User: The target is a Panacea domain-containing protein from Bacillales.

Target sequence: MIMVDNWKGGFYMLSVYTIAKYFLARSVPDSEQAITPLKLQKLVYYAQAWHYTLFNKQLFDEEIEAWVHGPVCPPLYNYYRNYGFEVIKKPRESKEIIKLIGSNKSTKALLEFVWDLYGRHTGKELEDLTHREDPWKKARKNTGDYEHSNNVITLESMKTYYKRSLKGVK

Starting binder: MRSDREYERRFDEIFEQLTEIYKGSTGEEARKAYDKLVKALDELLAELMEENPSEFFRYLYRFVNVLRRLSR

The predicted pose of the binder on its target:
Amino acid sequence: MIMVDNWKGGFYMLSVYTIAKYFLARSVPDSEQAITPLKLQKLVYYAQAWHYTLFNKQLFDEEIEAWVHGPVCPPLYNYYRNYGFEVIKKPRESKEIIKLIGSNKSTKALLEFVWDLYGRHTGKELEDLTHREDPWKKARKNTGDYEHSNNVITLESMKTYYKRSLKGVK
Amino acid sequence: MRSDREYERRFDEIFEQLTEIYKGSTGEEARKAYDKLVKALDELLAELMEENPSEFFRYLYRFVNVLRRLSR
Repeated sequence: MIMVDNWKGGFYMLSVYTIAKYFLARSVPDSEQAITPLKLQKLVYYAQAWHYTLFNKQLFDEEIEAWVHGPVCPPLYNYYRNYGFEVIKKPRESKEIIKLIGSNKSTKALLEFVWDLYGRHTGKELEDLTHREDPWKKARKNTGDYEHSNNVITLESMKTYYKRSLKGVK
Repeated sequence: MRSDREYERRFDEIFEQLTEIYKGSTGEEARKAYDKLVKALDELLAELMEENPSEFFRYLYRFVNVLRRLSR
């Protein structure tokens, strides 16, 4: 079983804003590692999905919804809405965020794993990827392709899908 | 650190075998062999997580990418 069921890292519940700011601190503006609001939403989605899949515990408490353009955390969307489609600047508290996350080695390692898998892709590429994956698709069941939805993508649907993908079955 | 080469060899052996099963086998016997190798990988990853979480995720990253190639 590809799981670390008994891992007992220290701090395991954070706000989605802290997670988002870690990725922004990690980002490299003016490169393929730049982060737009769309890309940020997908990165935090994947961080939650993999954390719950591997550790059976959520990384943050805020819910993810199945919007037209893929998984979205609505409070995080509102926080960064003024950037529109533009690259988000690194946070002024980047050093503090990196230090905070780094104090928990498993959390840091999980976020770097997510970055390694997804960080060089555009928000549109990640949107397209989430559109092909069961958690978003199942939450959109009976919803039109362009219809807005506030349907929650559950942690259990994330775990079911990404755990199955680790067994080589899609 | 002194176990890095050992983990690399064990991981590479598992990947090689998973690739061969996927290419050449179908049916229940292939599934049983695959499940046995996934179990061996799970044991290796559990050892790594206790010793070095960064290495755990490095090997998990490689495993995920192998699975993506095999599922095409």

Reply: All structures and binding outcomes here are computed predictions, not measurements.

User: The first round is N65R, in the binder's helix 3, where Asn65 only grazes the target's Leu117. What happens?

Reply: Predicted binding is essentially unchanged. Arg65 also just brushes Leu117, so the starting design remains the reference.

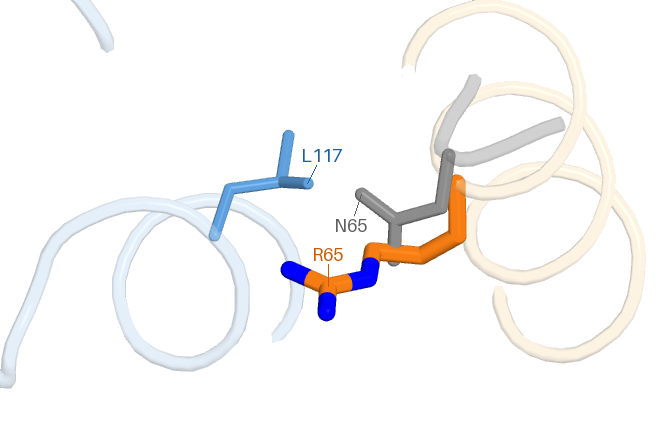
N65R beside the target's Leu117, with the old side chain gray, the new one orange and target residues blue. The close-ups each come from a single predicted structure, whose polar contacts are dashed; some don't hold up in repeat predictions, and the text doesn't count them.

User: What about F63Y? Phe63, in helix 3, rests against the target's Leu166.

Reply: Predicted affinity increases. Tyr63 keeps that packing and adds a hydrogen bond to the Leu166 backbone, so its hydroxyl probably anchors the ring. The binder's Arg68 also gains packing and a backbone hydrogen bond with the target's Leu117. This design becomes the reference.

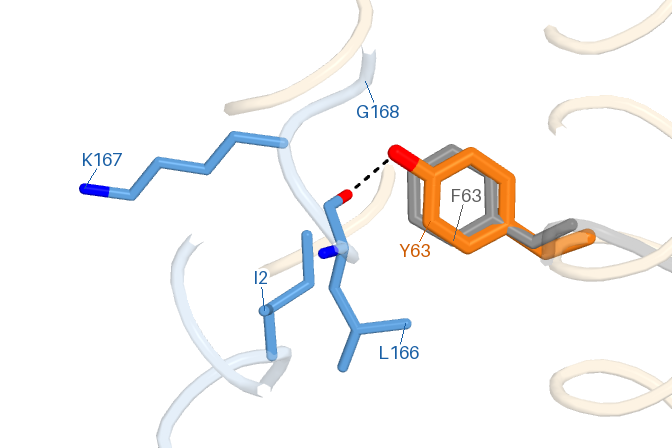
F63Y with the target's Ile2, Leu166, Lys167 and Gly168.

User: Next is P53I, in helix 3. In the reference, Pro53 lies against the target's Trp7.

Reply: The edit is predicted to boost binding greatly and is carried forward. Ile53 leaves Trp7 for the target's Phe55, Lys105 and Ser106, and its branched hydrophobic side chain likely fills that site better than proline. The gain comes even though the binder's Arg68 loses Leu117 and its Val64 loses the target's Phe113.

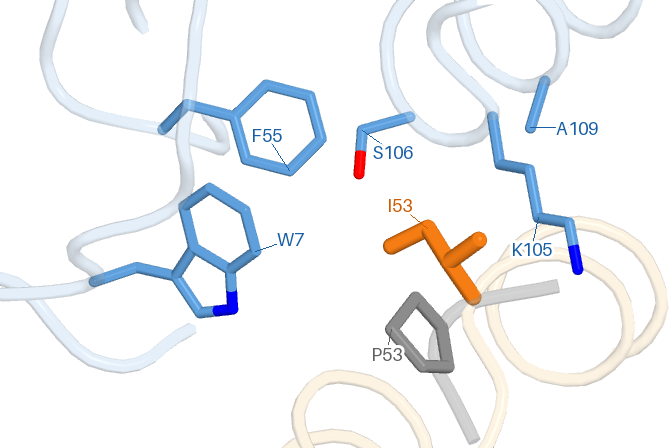
P53I with the target's Trp7, Phe55, Lys105, Ser106 and Ala109.

User: And D42E? Asp42, in helix 2, touches the target's Met1 and Ile2 and hydrogen-bonds to the backbone of Ile2 and Met3.

Reply: Predicted affinity holds steady, and the reference stays. The longer Glu42 trades those contacts for a salt bridge with the target's Lys167, apparently an even exchange.

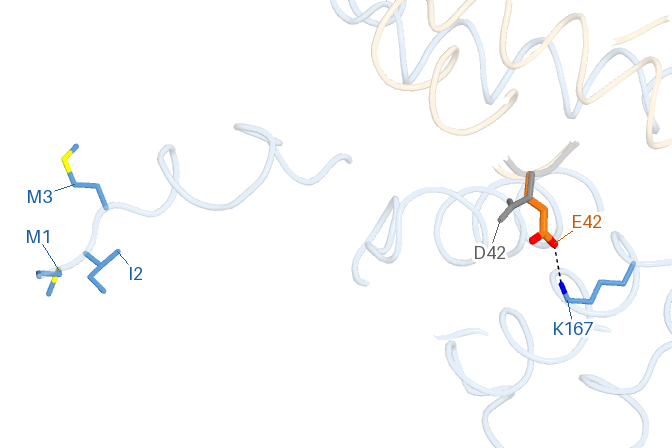
D42E with the target's Met1, Ile2, Met3 and Lys167.

User: How does I53L fare? Ile53 sits against the target's Phe55, Lys105 and Ser106.

Reply: This variant is predicted to bind more weakly, so isoleucine stays. Leu53 reaches only Ser106, and the binder's Asp42 loses its hydrogen bond to the target's Ile2. Leucine is the same size but branches farther from the backbone, which suggests that shape matters here beyond hydrophobicity.

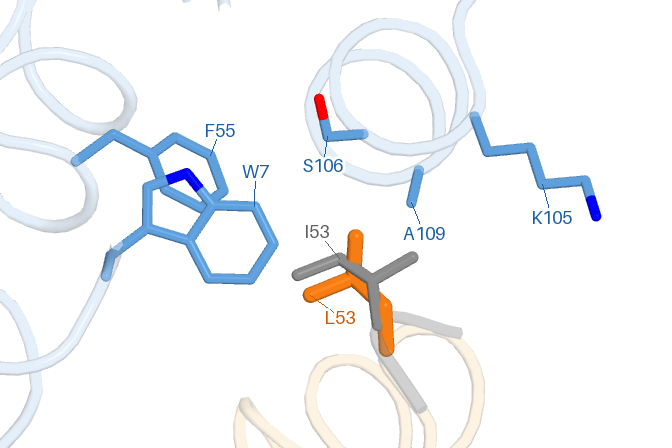
I53L with the target's Trp7, Phe55, Lys105, Ser106 and Ala109.

User: Now Y34F, in helix 2. Tyr34 lies along the target's Lys167 and hydrogen-bonds to its backbone.

Reply: Predicted binding is stronger, making this the new reference. Phe34 only skims Lys167 and Gly168. The binder's Asp42 gains packing with the target's Met3, while its Leu60 loses Leu166. These contacts do not readily explain the gain, though the hydroxyl's hydrogen bond seems dispensable.

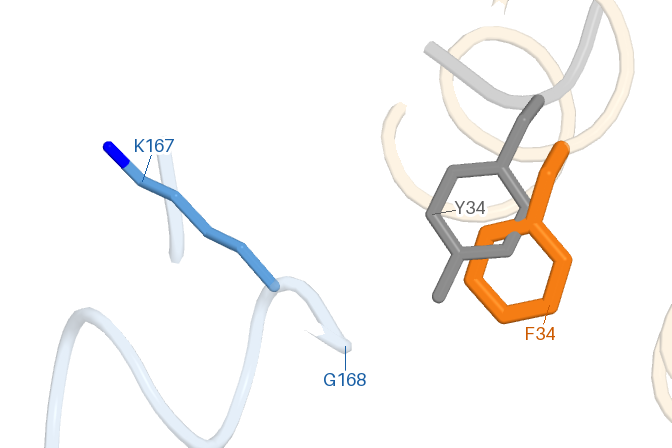
Y34F with the target's Lys167 and Gly168.

User: What does I14V do? Ile14, in helix 1, has no consistent contact with the target.

Reply: Predicted affinity decreases, and the edit is dropped. Val14 makes no lasting contact either, and the binder's Asp42 stops packing against the target's Met3. The smaller side chain might loosen the binder's own fold, but the contacts leave the cause open.

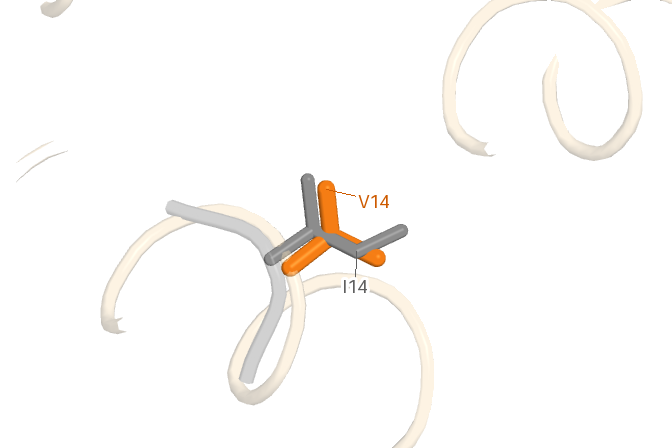
I14V, with no target residue near enough to draw.

User: And A30S, in helix 2? Ala30 makes no stable contact with the target.

Reply: Binding is predicted to stay about the same, so the reference stands. Ser30 does not engage the target either, which probably leaves its hydroxyl nothing to add.

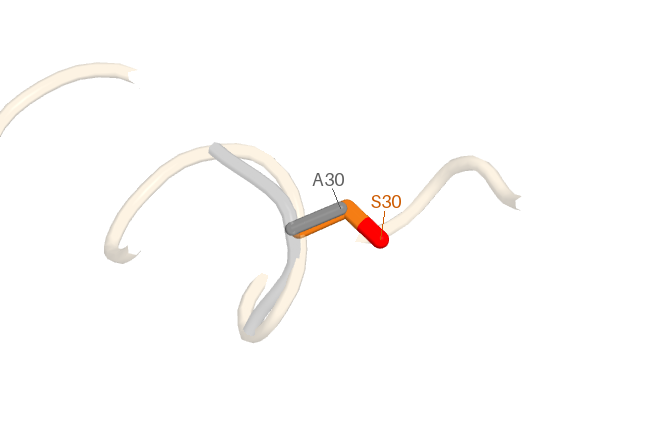
A30S, with no target residue close by.

User: Then comes L67F, in helix 3, where Leu67 nestles against the target's Leu166.

Reply: It is predicted to diminish binding sharply, and leucine stays. Phe67 loses Leu166 and merely grazes Ser165. The binder's Asp42 also loses its contact with the target's Met1 and both backbone hydrogen bonds. The rigid ring is probably too bulky here and may shift the neighbouring interface.

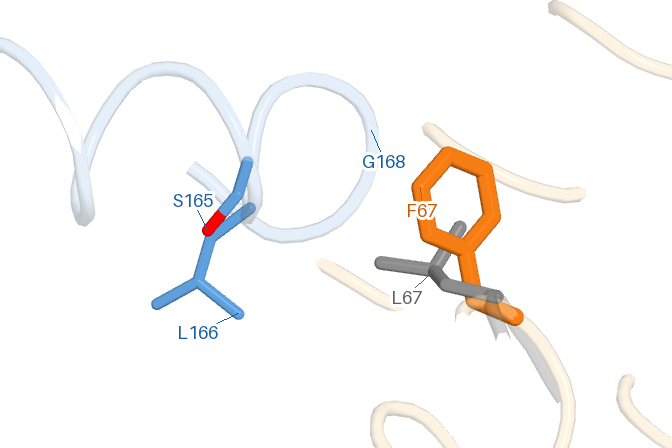
L67F with the target's Ser165, Leu166 and Gly168.

User: Does E16R matter? Glu16, in helix 1, has no regular partner on the target.

Reply: Predicted affinity barely moves, and the reference is unchanged. Arg16 finds no partner either, likely explaining why the charge reversal is tolerated.

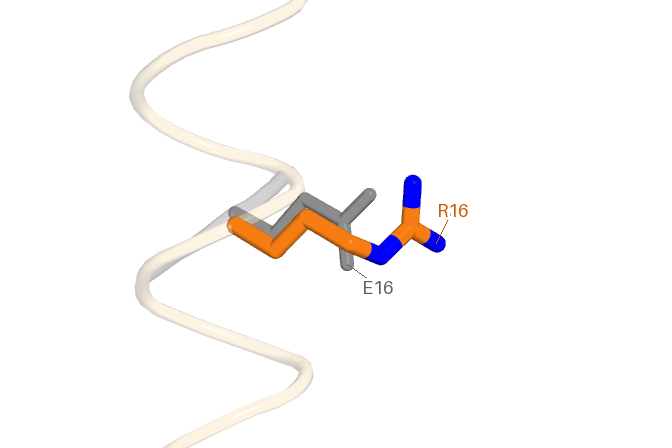
E16R, with no target residue within drawing range.

User: What about Y63F? Tyr63 packs against the target's Leu166 and hydrogen-bonds to its backbone.

Reply: Predicted binding is far weaker, so tyrosine is kept. Phe63 still touches Leu166 but cannot make the hydrogen bond. The binder's Leu60 regains Leu166, yet Asp42 loses the target's Met1 and its hydrogen bonds to Ile2 and Met3. As in round two, the hydroxyl appears important, perhaps helping to seat the whole patch.

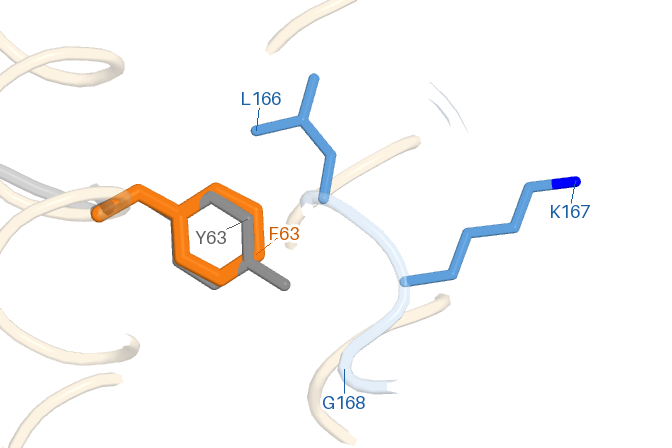
Y63F with the target's Leu166, Lys167 and Gly168.

User: And Y63L, replacing that same tyrosine with its packing and hydrogen bond to Leu166?

Reply: This design is predicted to bind much more weakly and is set aside. Leu63 hardly reaches Leu166 and has no hydroxyl. The binder's Leu60 again picks up Leu166, while Asp42 lets go of the target's Met1 and Met3. Both replacements lack the hydrogen bond, suggesting that a hydrophobic side chain alone is insufficient.

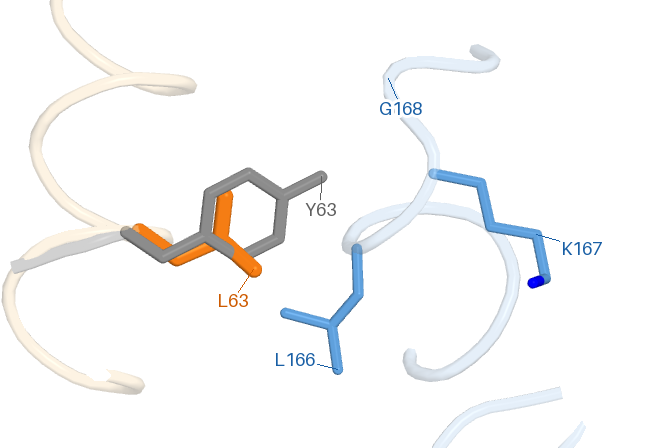
Y63L with the target's Leu166, Lys167 and Gly168.

User: Next is E29A, in helix 2. Glu29 has no persistent target contact.

Reply: There is no appreciable change in predicted affinity, so the reference stays. Ala29 has no such contact either. The binder's Asp42 loses its packing and hydrogen bond with the target's Met3, so those contacts alone seem not to be decisive.

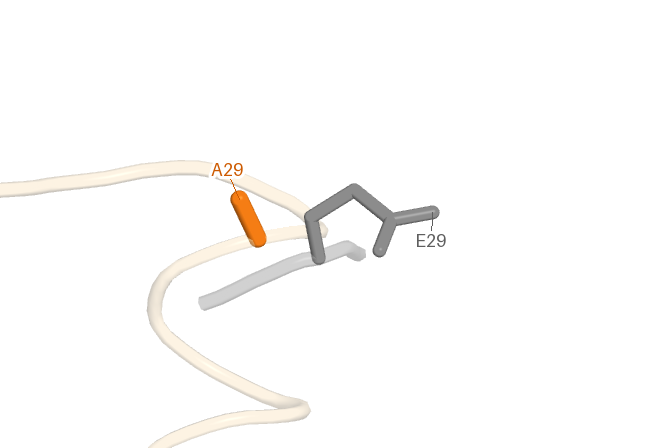
E29A, with no target residue near enough to show.

User: How about V38L? Val38, in helix 2, lightly touches the target's Leu166 and Lys167.

Reply: Predicted affinity decreases, and valine stays. Leu38 presses against Lys167 but no longer brushes Leu166, and the binder's Asp42 loses the target's Met3. That loss was tolerated with E29A, so crowding by the larger side chain may be the better explanation.

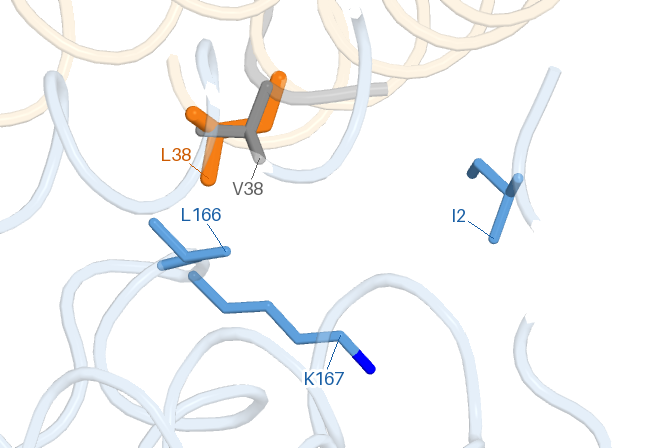
V38L with the target's Ile2, Leu166 and Lys167.

User: And R31Q, in helix 2? Arg31 skims the target's Lys167 and Val169.

Reply: Predicted binding is comparable, and the reference holds. Gln31 has no consistent target contact, while the binder's Leu60 regains the target's Leu166. The arginine's glancing contacts probably contribute little.

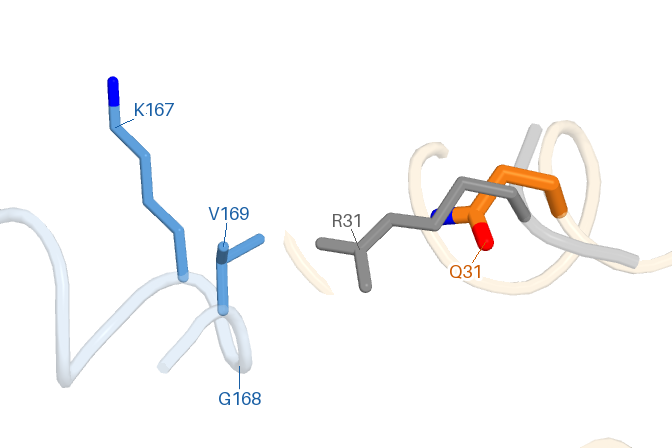
R31Q with the target's Lys167, Gly168 and Val169.

User: Which design is best overall, and what does this target want?

Reply: The best carries F63Y, P53I and Y34F. It is predicted to bind far more tightly than the starting design, and its interface is modelled with confidence.

Final binder: MRSDREYERRFDEIFEQLTEIYKGSTGEEARKAFDKLVKALDELLAELMEENISEFFRYLYRYVNVLRRLSR

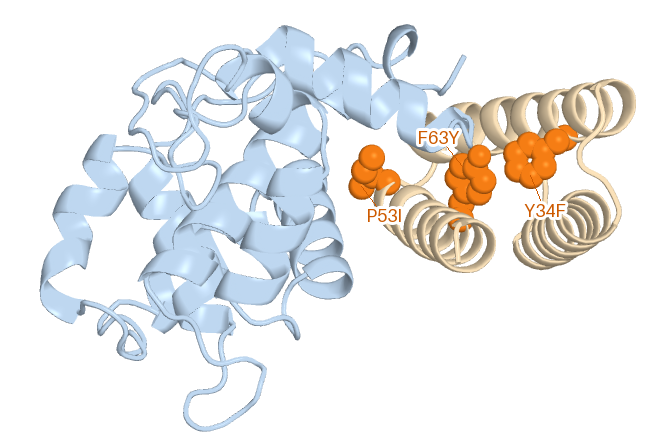
The final complex, with the target pale blue, the binder pale orange and side chains that differ from the start as orange spheres.

The predictions favor a largely hydrophobic face on the binder's helix 3. Its Phe56, Phe57, Leu60, Tyr61 and Val64, with Met49 from helix 2, cover a target surface built around Leu54, Phe55, Phe113 and Leu117, though none of these binder positions is tested by an edit.

At one end of that face, position 53 does best with isoleucine, against the target's Phe55, Lys105 and Ser106. At the other, the target's Leu166 favors tyrosine at 63, for packing plus a backbone hydrogen bond, and leucine at 67. On helix 2, phenylalanine is preferred to tyrosine at 34, and either acidic residue serves at 42. Binder positions 16, 29, 30, 31 and 65 tolerate the edits tried.

The predictions argue against proline or leucine at 53, extra bulk at 38 or 67, shrinking Ile14, and losing the hydroxyl of Tyr63.